Student: How does a binder grip a site made largely of polar groups, with a glycine-containing loop flanked by lysines? Water already suits such a surface, so a partner must make up for the hydrogen bonds it displaces. The target is an N-acetyltransferase domain-containing protein from Peptoniphilus, and the design is a 92-residue helical minibinder.

Target sequence: MRGFFIGYKDTKQKRKEKLMNIQNDGKQFYVGDASDPKAFLAYEYVDEHTVRAYHTVTKKEMQGQGMAWKLYAAFMDFVKKENLKVRPDCSYVKKKMEASEEDRPYLAE

Starting binder: SEKLYKKILKLVKNNREYIYEELEEIGYPDPKKFDEKKFANYLYKEMKKEGISGEEDSEESWQKYNMAYDDAMQKYFEKLAKKLLKELKLNQ

The predicted pose of the binder on its target:
Amino acid sequence: MRGFFIGYKDTKQKRKEKLMNIQNDGKQFYVGDASDPKAFLAYEYVDEHTVRAYHTVTKKEMQGQGMAWKLYAAFMDFVKKENLKVRPDCSYVKKKMEASEEDRPYLAE
Amino acid sequence: SEKLYKKILKLVKNNREYIYEELEEIGYPDPKKFDEKKFANYLYKEMKKEGISGEEDSEESWQKYNMAYDDAMQKYFEKLAKKLLKELKLNQ
């Protein structure tokens, strides 16, 4: 049962648990079939320590469920765990990272 | 535009189950009393700042609409969660 006393941090953790359906095949974070995802965020390494995030798409069937945000969150969790830097070649990812005090340090120069 | 607001309000109403789940996660005491019009109005204002018109008829413009909606919703729930936590501390 959910507790009122741990709301914001618990909510962030619960959203990460709901991200269990998001997978990473080495070139994208995605939901559904890797060959035709219902939603995805595409990335690639530009060097050993840097990834570029270059495209994100959500199909209309997934609308209204925070998929763009959830894919971003999963991507950033990966970046932080791997201690990577990000070149945000997708305007959405760039905007999200620049607006976040926590995520901003991971921007590549 | 009134078309954008009506489109947003319809999406909010069609996603009540998801919204109620998020409200339960942040400890909102009675999700059925959640002010959907206030929420939809917040989404409308945020999405207008991003240049969303409600006239999205291409894949690219629809993606921008969806991203703006998802971001605005996340901002609203984060603010609401912080307000609820502050209120709990004041009532202890």

Tutor: Every structure and binding effect we discuss is computed, not measured. Residues are the binder's unless we assign them to the target.

Student: In helix 3, Gln63 rests against target Val57 and hydrogen-bonds to the backbone of target Thr58. With the starting design as the reference, is Q63Y predicted to bind more tightly or more loosely?

Tutor: Far more loosely. The mutant has no reliable bound structure. Tyrosine probably cannot reproduce the backbone bond in the space that glutamine occupies.

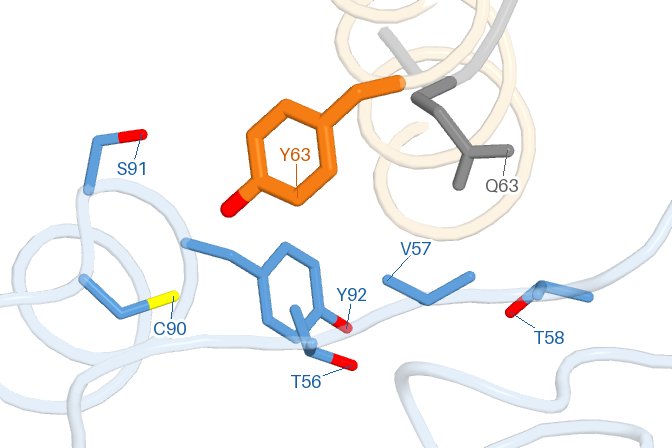
Q63Y, with the old side chain gray, the new one orange, and target residues including Val57, Thr58 and Tyr92 blue. Dashes in these pictures mark polar contacts in a single prediction; the discussion ignores those that don't recur across predictions.

Student: Ile26 in helix 1 only grazes target Thr11. Does I26Q outperform the reference?

Tutor: No, they are predicted to perform alike. Glutamine brushes target Arg15 instead, so neither side chain seems to contribute much. Isoleucine stays.

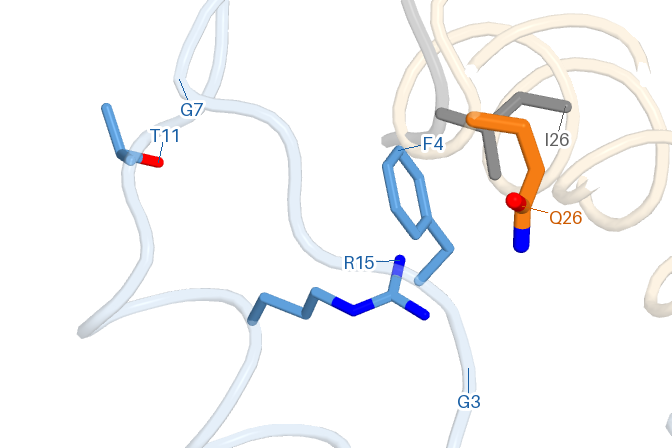
I26Q near target Thr11 and Arg15.

Student: Tyr69 in helix 3 lies against target Gly64. Is Y69N predicted to bind more strongly?

Tutor: No, much more weakly, with no dependable placement on the target. Glycine leaves its backbone accessible to a broad ring, and asparagine is probably too small to cover it.

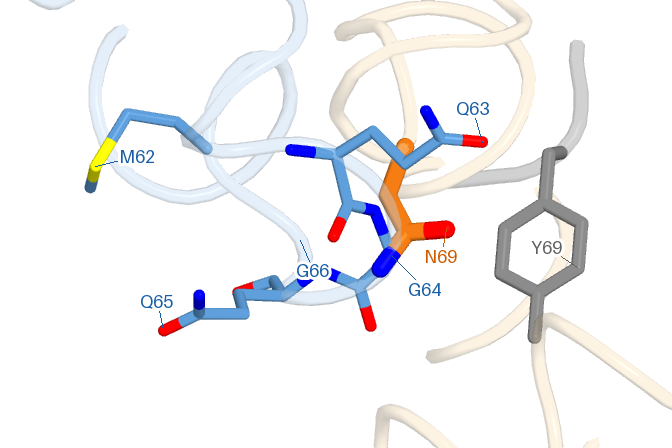
Y69N overlaid on the reference pose, beside target Gln63, Gly64 and Gln65.

Student: Gly27, in a loop, makes glancing contact with target Phe4. Is G27M tighter or looser?

Tutor: Neither; predicted affinity is about the same, so glycine stays. Methionine reaches target Phe4 and Phe5, but that added contact brings no evident benefit.

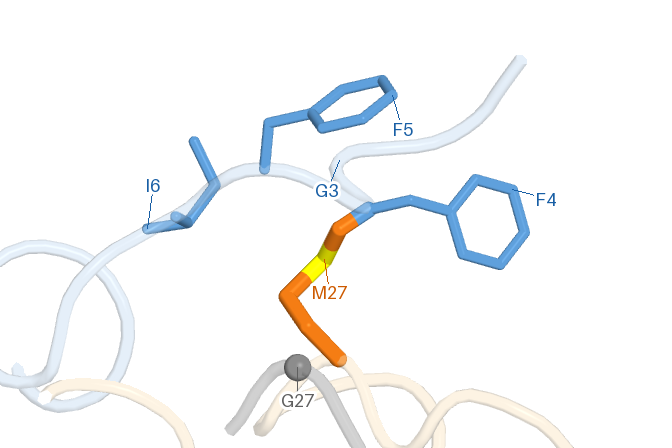
G27M beside target Phe4 and Phe5.

Student: Ala81 in helix 3 has no consistent contact with the target. Does A81M outperform the reference?

Tutor: No, their computed binding is similar, and alanine remains. Methionine finds no lasting partner either, suggesting that this position lies outside the interface.

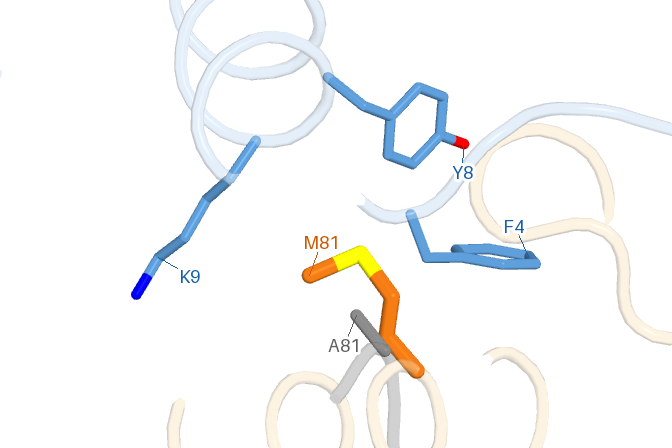
A81M with target Phe4, Tyr8 and Lys9.

Student: Trp62 in helix 3 touches target Thr58, Lys59, Lys60 and Gln63. Is W62F expected to bind more strongly?

Tutor: Yes, it appears to, and it becomes the reference. Phenylalanine keeps those contacts except target Thr58. Meanwhile, Asn15 gains a hydrogen bond to the backbone of target Gln63, and Asn66 bonds to target Gln63 and the backbone of target Thr58. The smaller ring may let these polar groups settle closer.

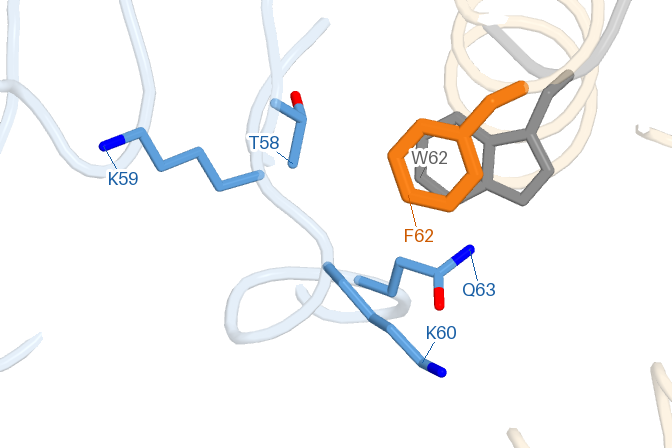
W62F with target Thr58, Lys59, Lys60 and Gln63.

Student: Consider Y69F, D70G and E78H together in helix 3. Tyr69 covers target Gly64, Asp70 hydrogen-bonds to the backbone of target Gly66, Met67 and Ala68, and Glu78 has no regular target partner. Tighter or looser?

Tutor: Far looser in the prediction, with no trustworthy bound arrangement. A carboxylate suits a run of backbone NH groups, whereas glycine removes it and tends to destabilize helices. That makes D70G the likeliest cause, though the mutant does not isolate it.

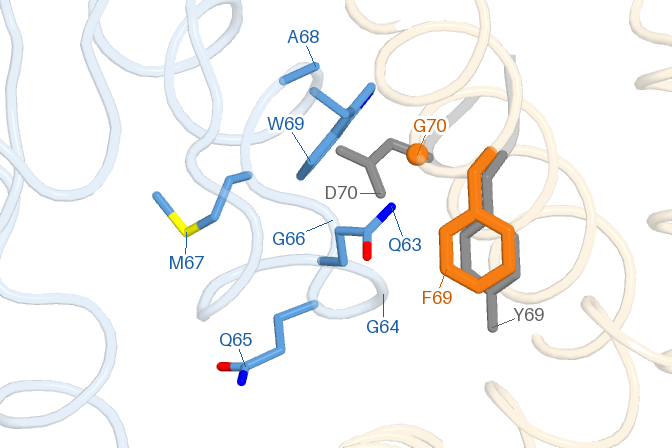
D70G and Y69F overlaid on the reference pose, along target Gln63 through Trp69.

Student: Glu25 in helix 1 just brushes target Lys12. Does E25V outperform the reference?

Tutor: No, it is predicted to underperform. Valine meets target Lys14, while Asn66 loses its bonds to target Gln63 and the target Thr58 backbone, bonding to that threonine's side chain instead. A small shift of the whole binder could explain this distant effect.

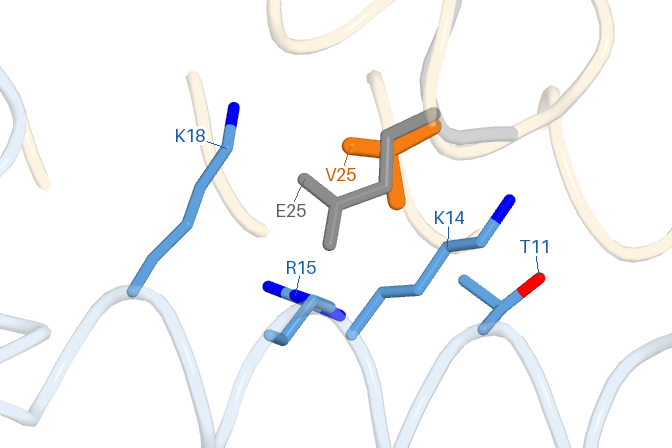
E25V near target Lys14 and Arg15, with the old binder overlaid on the new pose.

Student: Met67 in helix 3 sits against target Thr56 and Tyr92. Is M67H predicted to bind more strongly?

Tutor: Yes, and it is carried forward. Histidine retains both contacts and adds a hydrogen bond to the backbone of target Thr56, while Asn15 gains one to target Gln65. A ring that can both pack and hydrogen-bond seems suited to this partly polar patch.

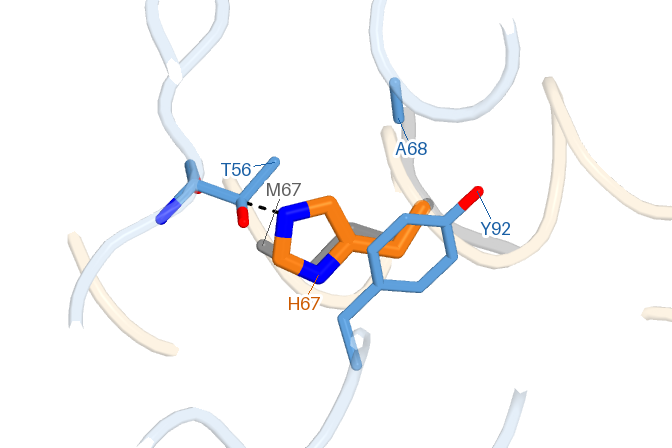
M67H with target Thr56, Ala68 and Tyr92.

Student: In this reference, Glu25 lies against target Lys12 and forms a salt bridge with target Arg15. Is E25V tighter or looser here?

Tutor: Neither; modelled affinity roughly matches, so glutamate stays. Valine contacts target Arg15, and Glu21 gains a salt bridge to target Lys18, perhaps offsetting the lost one. A mutation's effect can depend on its background.

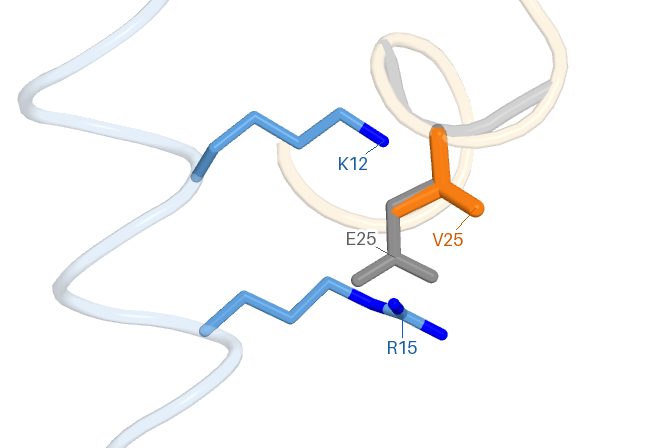
E25V near target Lys12 and Arg15, with the old binder overlaid on the new pose.

Student: Suppose E25V comes with M73Q and L85E, both in helix 3. Glu25 has those same partners, Met73 touches target Gln65, and Leu85 makes no persistent target contact. Does this mutant outperform the reference?

Tutor: Yes, it is predicted to, and all three mutations enter the reference. Gln73 hydrogen-bonds to the backbone of target Gly64, Val25 skims target Lys12, and Glu85 has no steady target partner. Since E25V alone is neutral here, the new bond is a plausible explanation, but a contribution from L85E or the combination cannot be excluded.

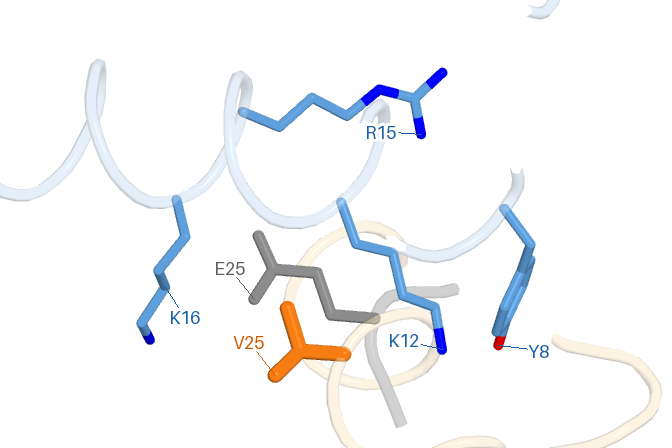
E25V with target Tyr8, Lys12, Arg15 and Lys16.

Student: What about L23V and E24D in helix 1, with E50R in helix 2? Leu23 has no consistent target contact, while Glu24 and Glu50 form salt bridges with target Arg15 and Lys95, respectively. Is stronger binding predicted?

Tutor: No, far weaker, and the binder's placement becomes uncertain. Arginine could repel target Lys95, aspartate shortens the reach toward target Arg15, and valine may weaken the helix. Their effects cannot be separated.

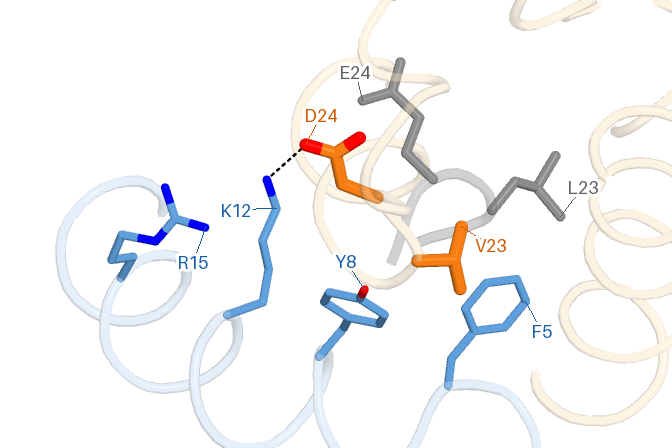
E24D and L23V with target Phe5, Tyr8, Lys12 and Arg15.

Student: Gln74 in helix 3 leans on target Trp69. Is Q74N tighter or looser?

Tutor: Neither, by prediction, so glutamine stays. Asparagine keeps that contact and hydrogen-bonds to target Arg15. Glu22 gains salt bridges to target Arg15 and Lys70, and Ile26 meets target Thr11. These additions leave the unchanged outcome unexplained.

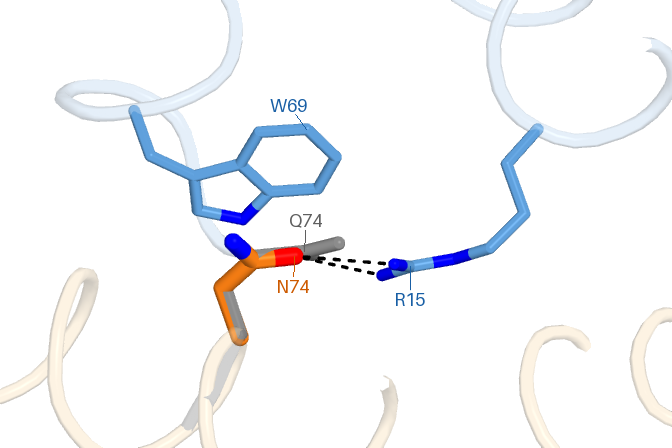
Q74N with target Arg15 and Trp69, the old binder overlaid on the new pose.

Student: Take Y18T, Q73N and E78M together. Tyr18 in helix 1 touches target Gly64, Gln65 and Lys70 and bonds to the target Gln65 backbone. Gln73 bonds to the target Gly64 backbone, and Glu78 grazes target Trp69. Does the mutant outperform the reference?

Tutor: No, its predicted binding is far poorer. Thr18 touches only target Gln65, Asn73 scarcely reaches target Gly64 and Trp69, and Met78 finds no lasting partner. Although Gln74 gains a hydrogen bond to target Lys96, both shortened side chains lose their backbone bonds, which together probably cost more.

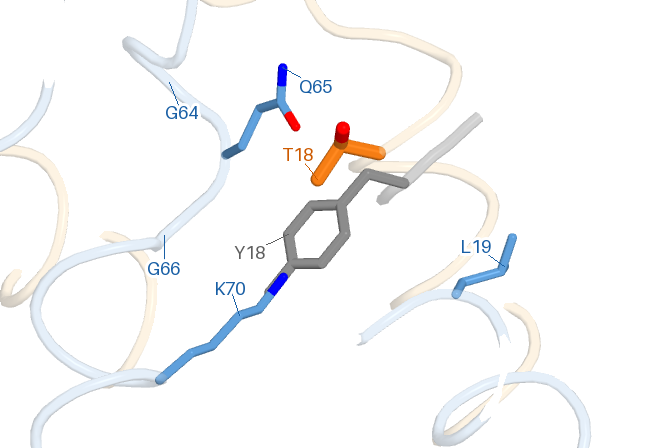
Y18T with target Gly64, Gln65 and Lys70.

Student: Glu24 and Glu50 pair with target Arg15 and Lys95, and Phe62 now rests on target Lys60 and Gln63. Are E24P, E50H and F62M together predicted to strengthen binding?

Tutor: No, they appear to weaken it greatly, leaving no convincing bound structure. Proline may disrupt helix 1, and the mutant gives up both carboxylates and an aromatic ring. Any of these could contribute.

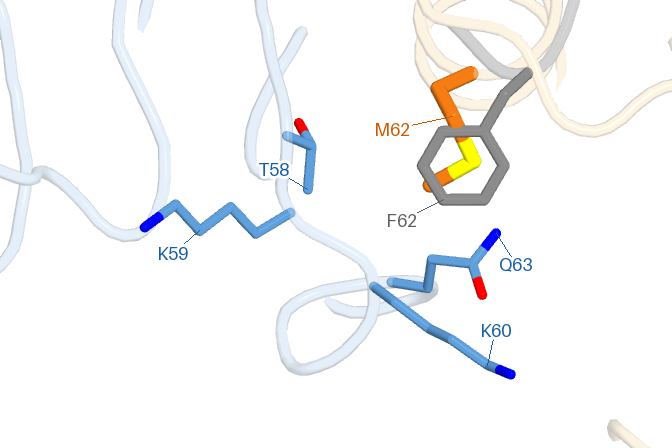
F62M overlaid on the reference pose, near target Lys60 and Gln63.

Student: Back at Gln74, against target Trp69, is Q74M tighter or looser?

Tutor: Neither; computed affinity is comparable, and the reference stands. Methionine also lies on that ring, Glu22 pairs with target Lys70, and Val25 touches target Thr11 and bonds to it through its own backbone. Position 74 seems tolerant, perhaps because each residue tried maintains the tryptophan contact.

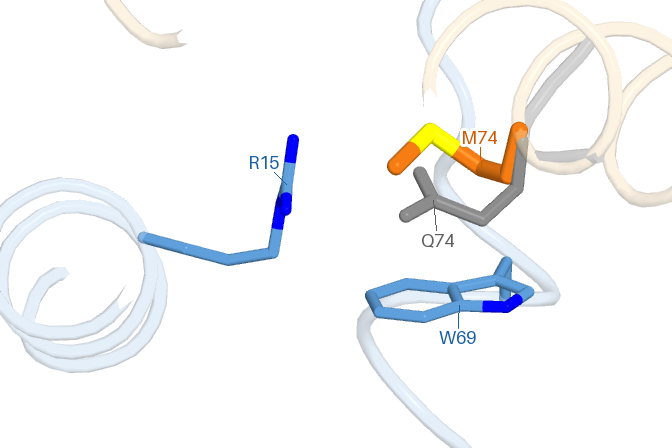
Q74M with target Arg15 and Trp69, the old binder overlaid on the new pose.

Student: Leu11 in helix 1 contacts target Gln63 and Gly64, Glu50 pairs with target Lys95, and Phe62 contacts target Lys60 and Gln63. Does combining L11P, E50Q and F62Y outperform the reference?

Tutor: No, it is expected to underperform. Pro11 keeps only target Gln63, and Tyr62 only target Lys60. Gln50 touches and hydrogen-bonds to target Lys95 without pairing charges. Asn66 trades its bonds to target Gln63 and the target Thr58 backbone for one to that threonine's side chain. Helix distortion, lost charge attraction or this rearrangement might each be responsible.

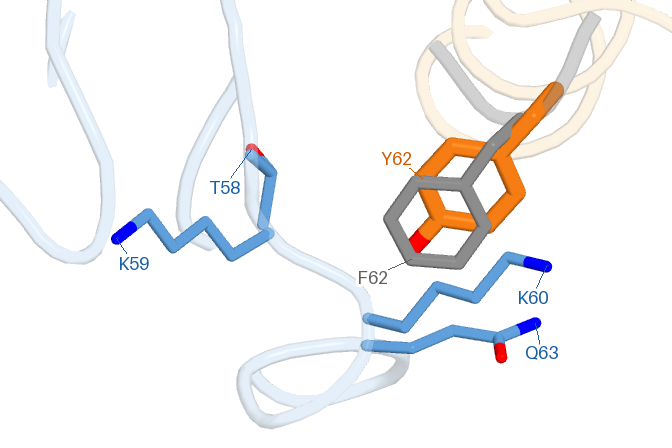
F62Y with target Thr58, Lys60 and Gln63.

Student: Asn66 in helix 3 lies against target Thr58, bonding to its backbone and to target Gln63. Is N66S predicted to bind more strongly?

Tutor: No, more weakly. Serine makes only faint contact with either, probably being too short to bridge them. New contacts from Tyr65 to target Gln63 and from His67 to target Ala68 apparently do not compensate.

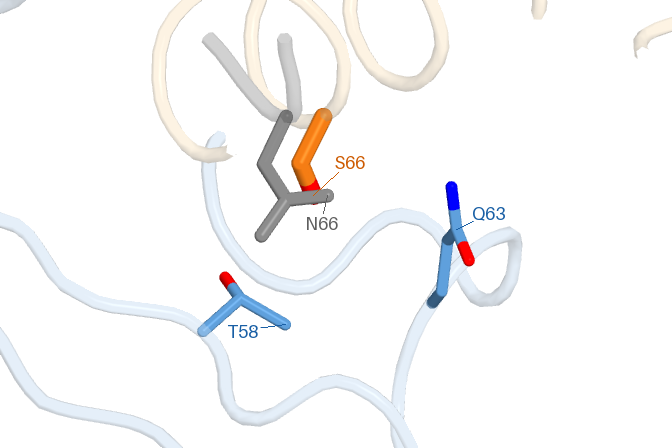
N66S with target Thr58 and Gln63.

Student: Which design comes out best overall?

Tutor: The one carrying E25V, W62F, M67H, M73Q and L85E. It is predicted to bind far better than the start, with a confidently modelled interface.

Final binder: SEKLYKKILKLVKNNREYIYEELEVIGYPDPKKFDEKKFANYLYKEMKKEGISGEEDSEESFQKYNHAYDDAQQKYFEKLAKKLEKELKLNQ

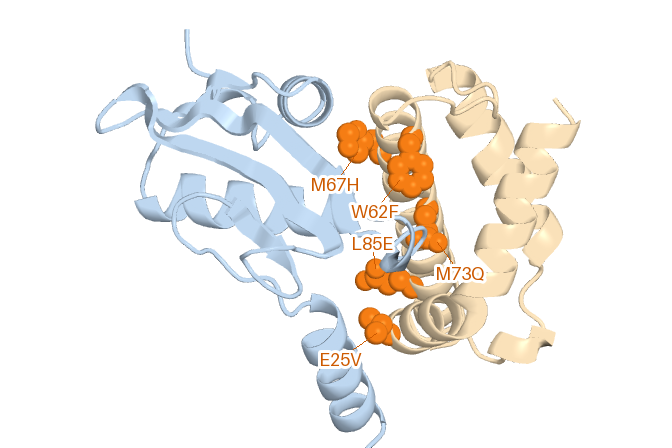
The final complex, with the target pale blue, the binder pale orange, and side chains that differ from the start as orange spheres.

Student: What does this target want from a binder?

Tutor: The predictions favor polar side chains that reach the target's backbone. Gln63, Asn66 and His67 serve the target strand at Thr56 and Thr58. Asn15, Tyr18, Asp70 and Gln73 serve the target stretch from Gln63 to Ala68, though none of these four is tested alone. Around those bonds, the predictions favor aromatic packing, with tyrosine at 69 and phenylalanine over tryptophan at 62. Acidic residues at 22, 24, 50 and 71 complement the target's positive charges in the modelled complex.

They disfavor a bulky ring at 63 and shorter side chains at 66 or 69. Less certainly, because those mutations come in groups, they argue against trimming 18, 70 or 73, putting proline in helix 1, or facing target Lys95 with a positive charge. The substitutions tried at 26, 27, 74 and 81 offer no clear predicted gain, even when they add contacts.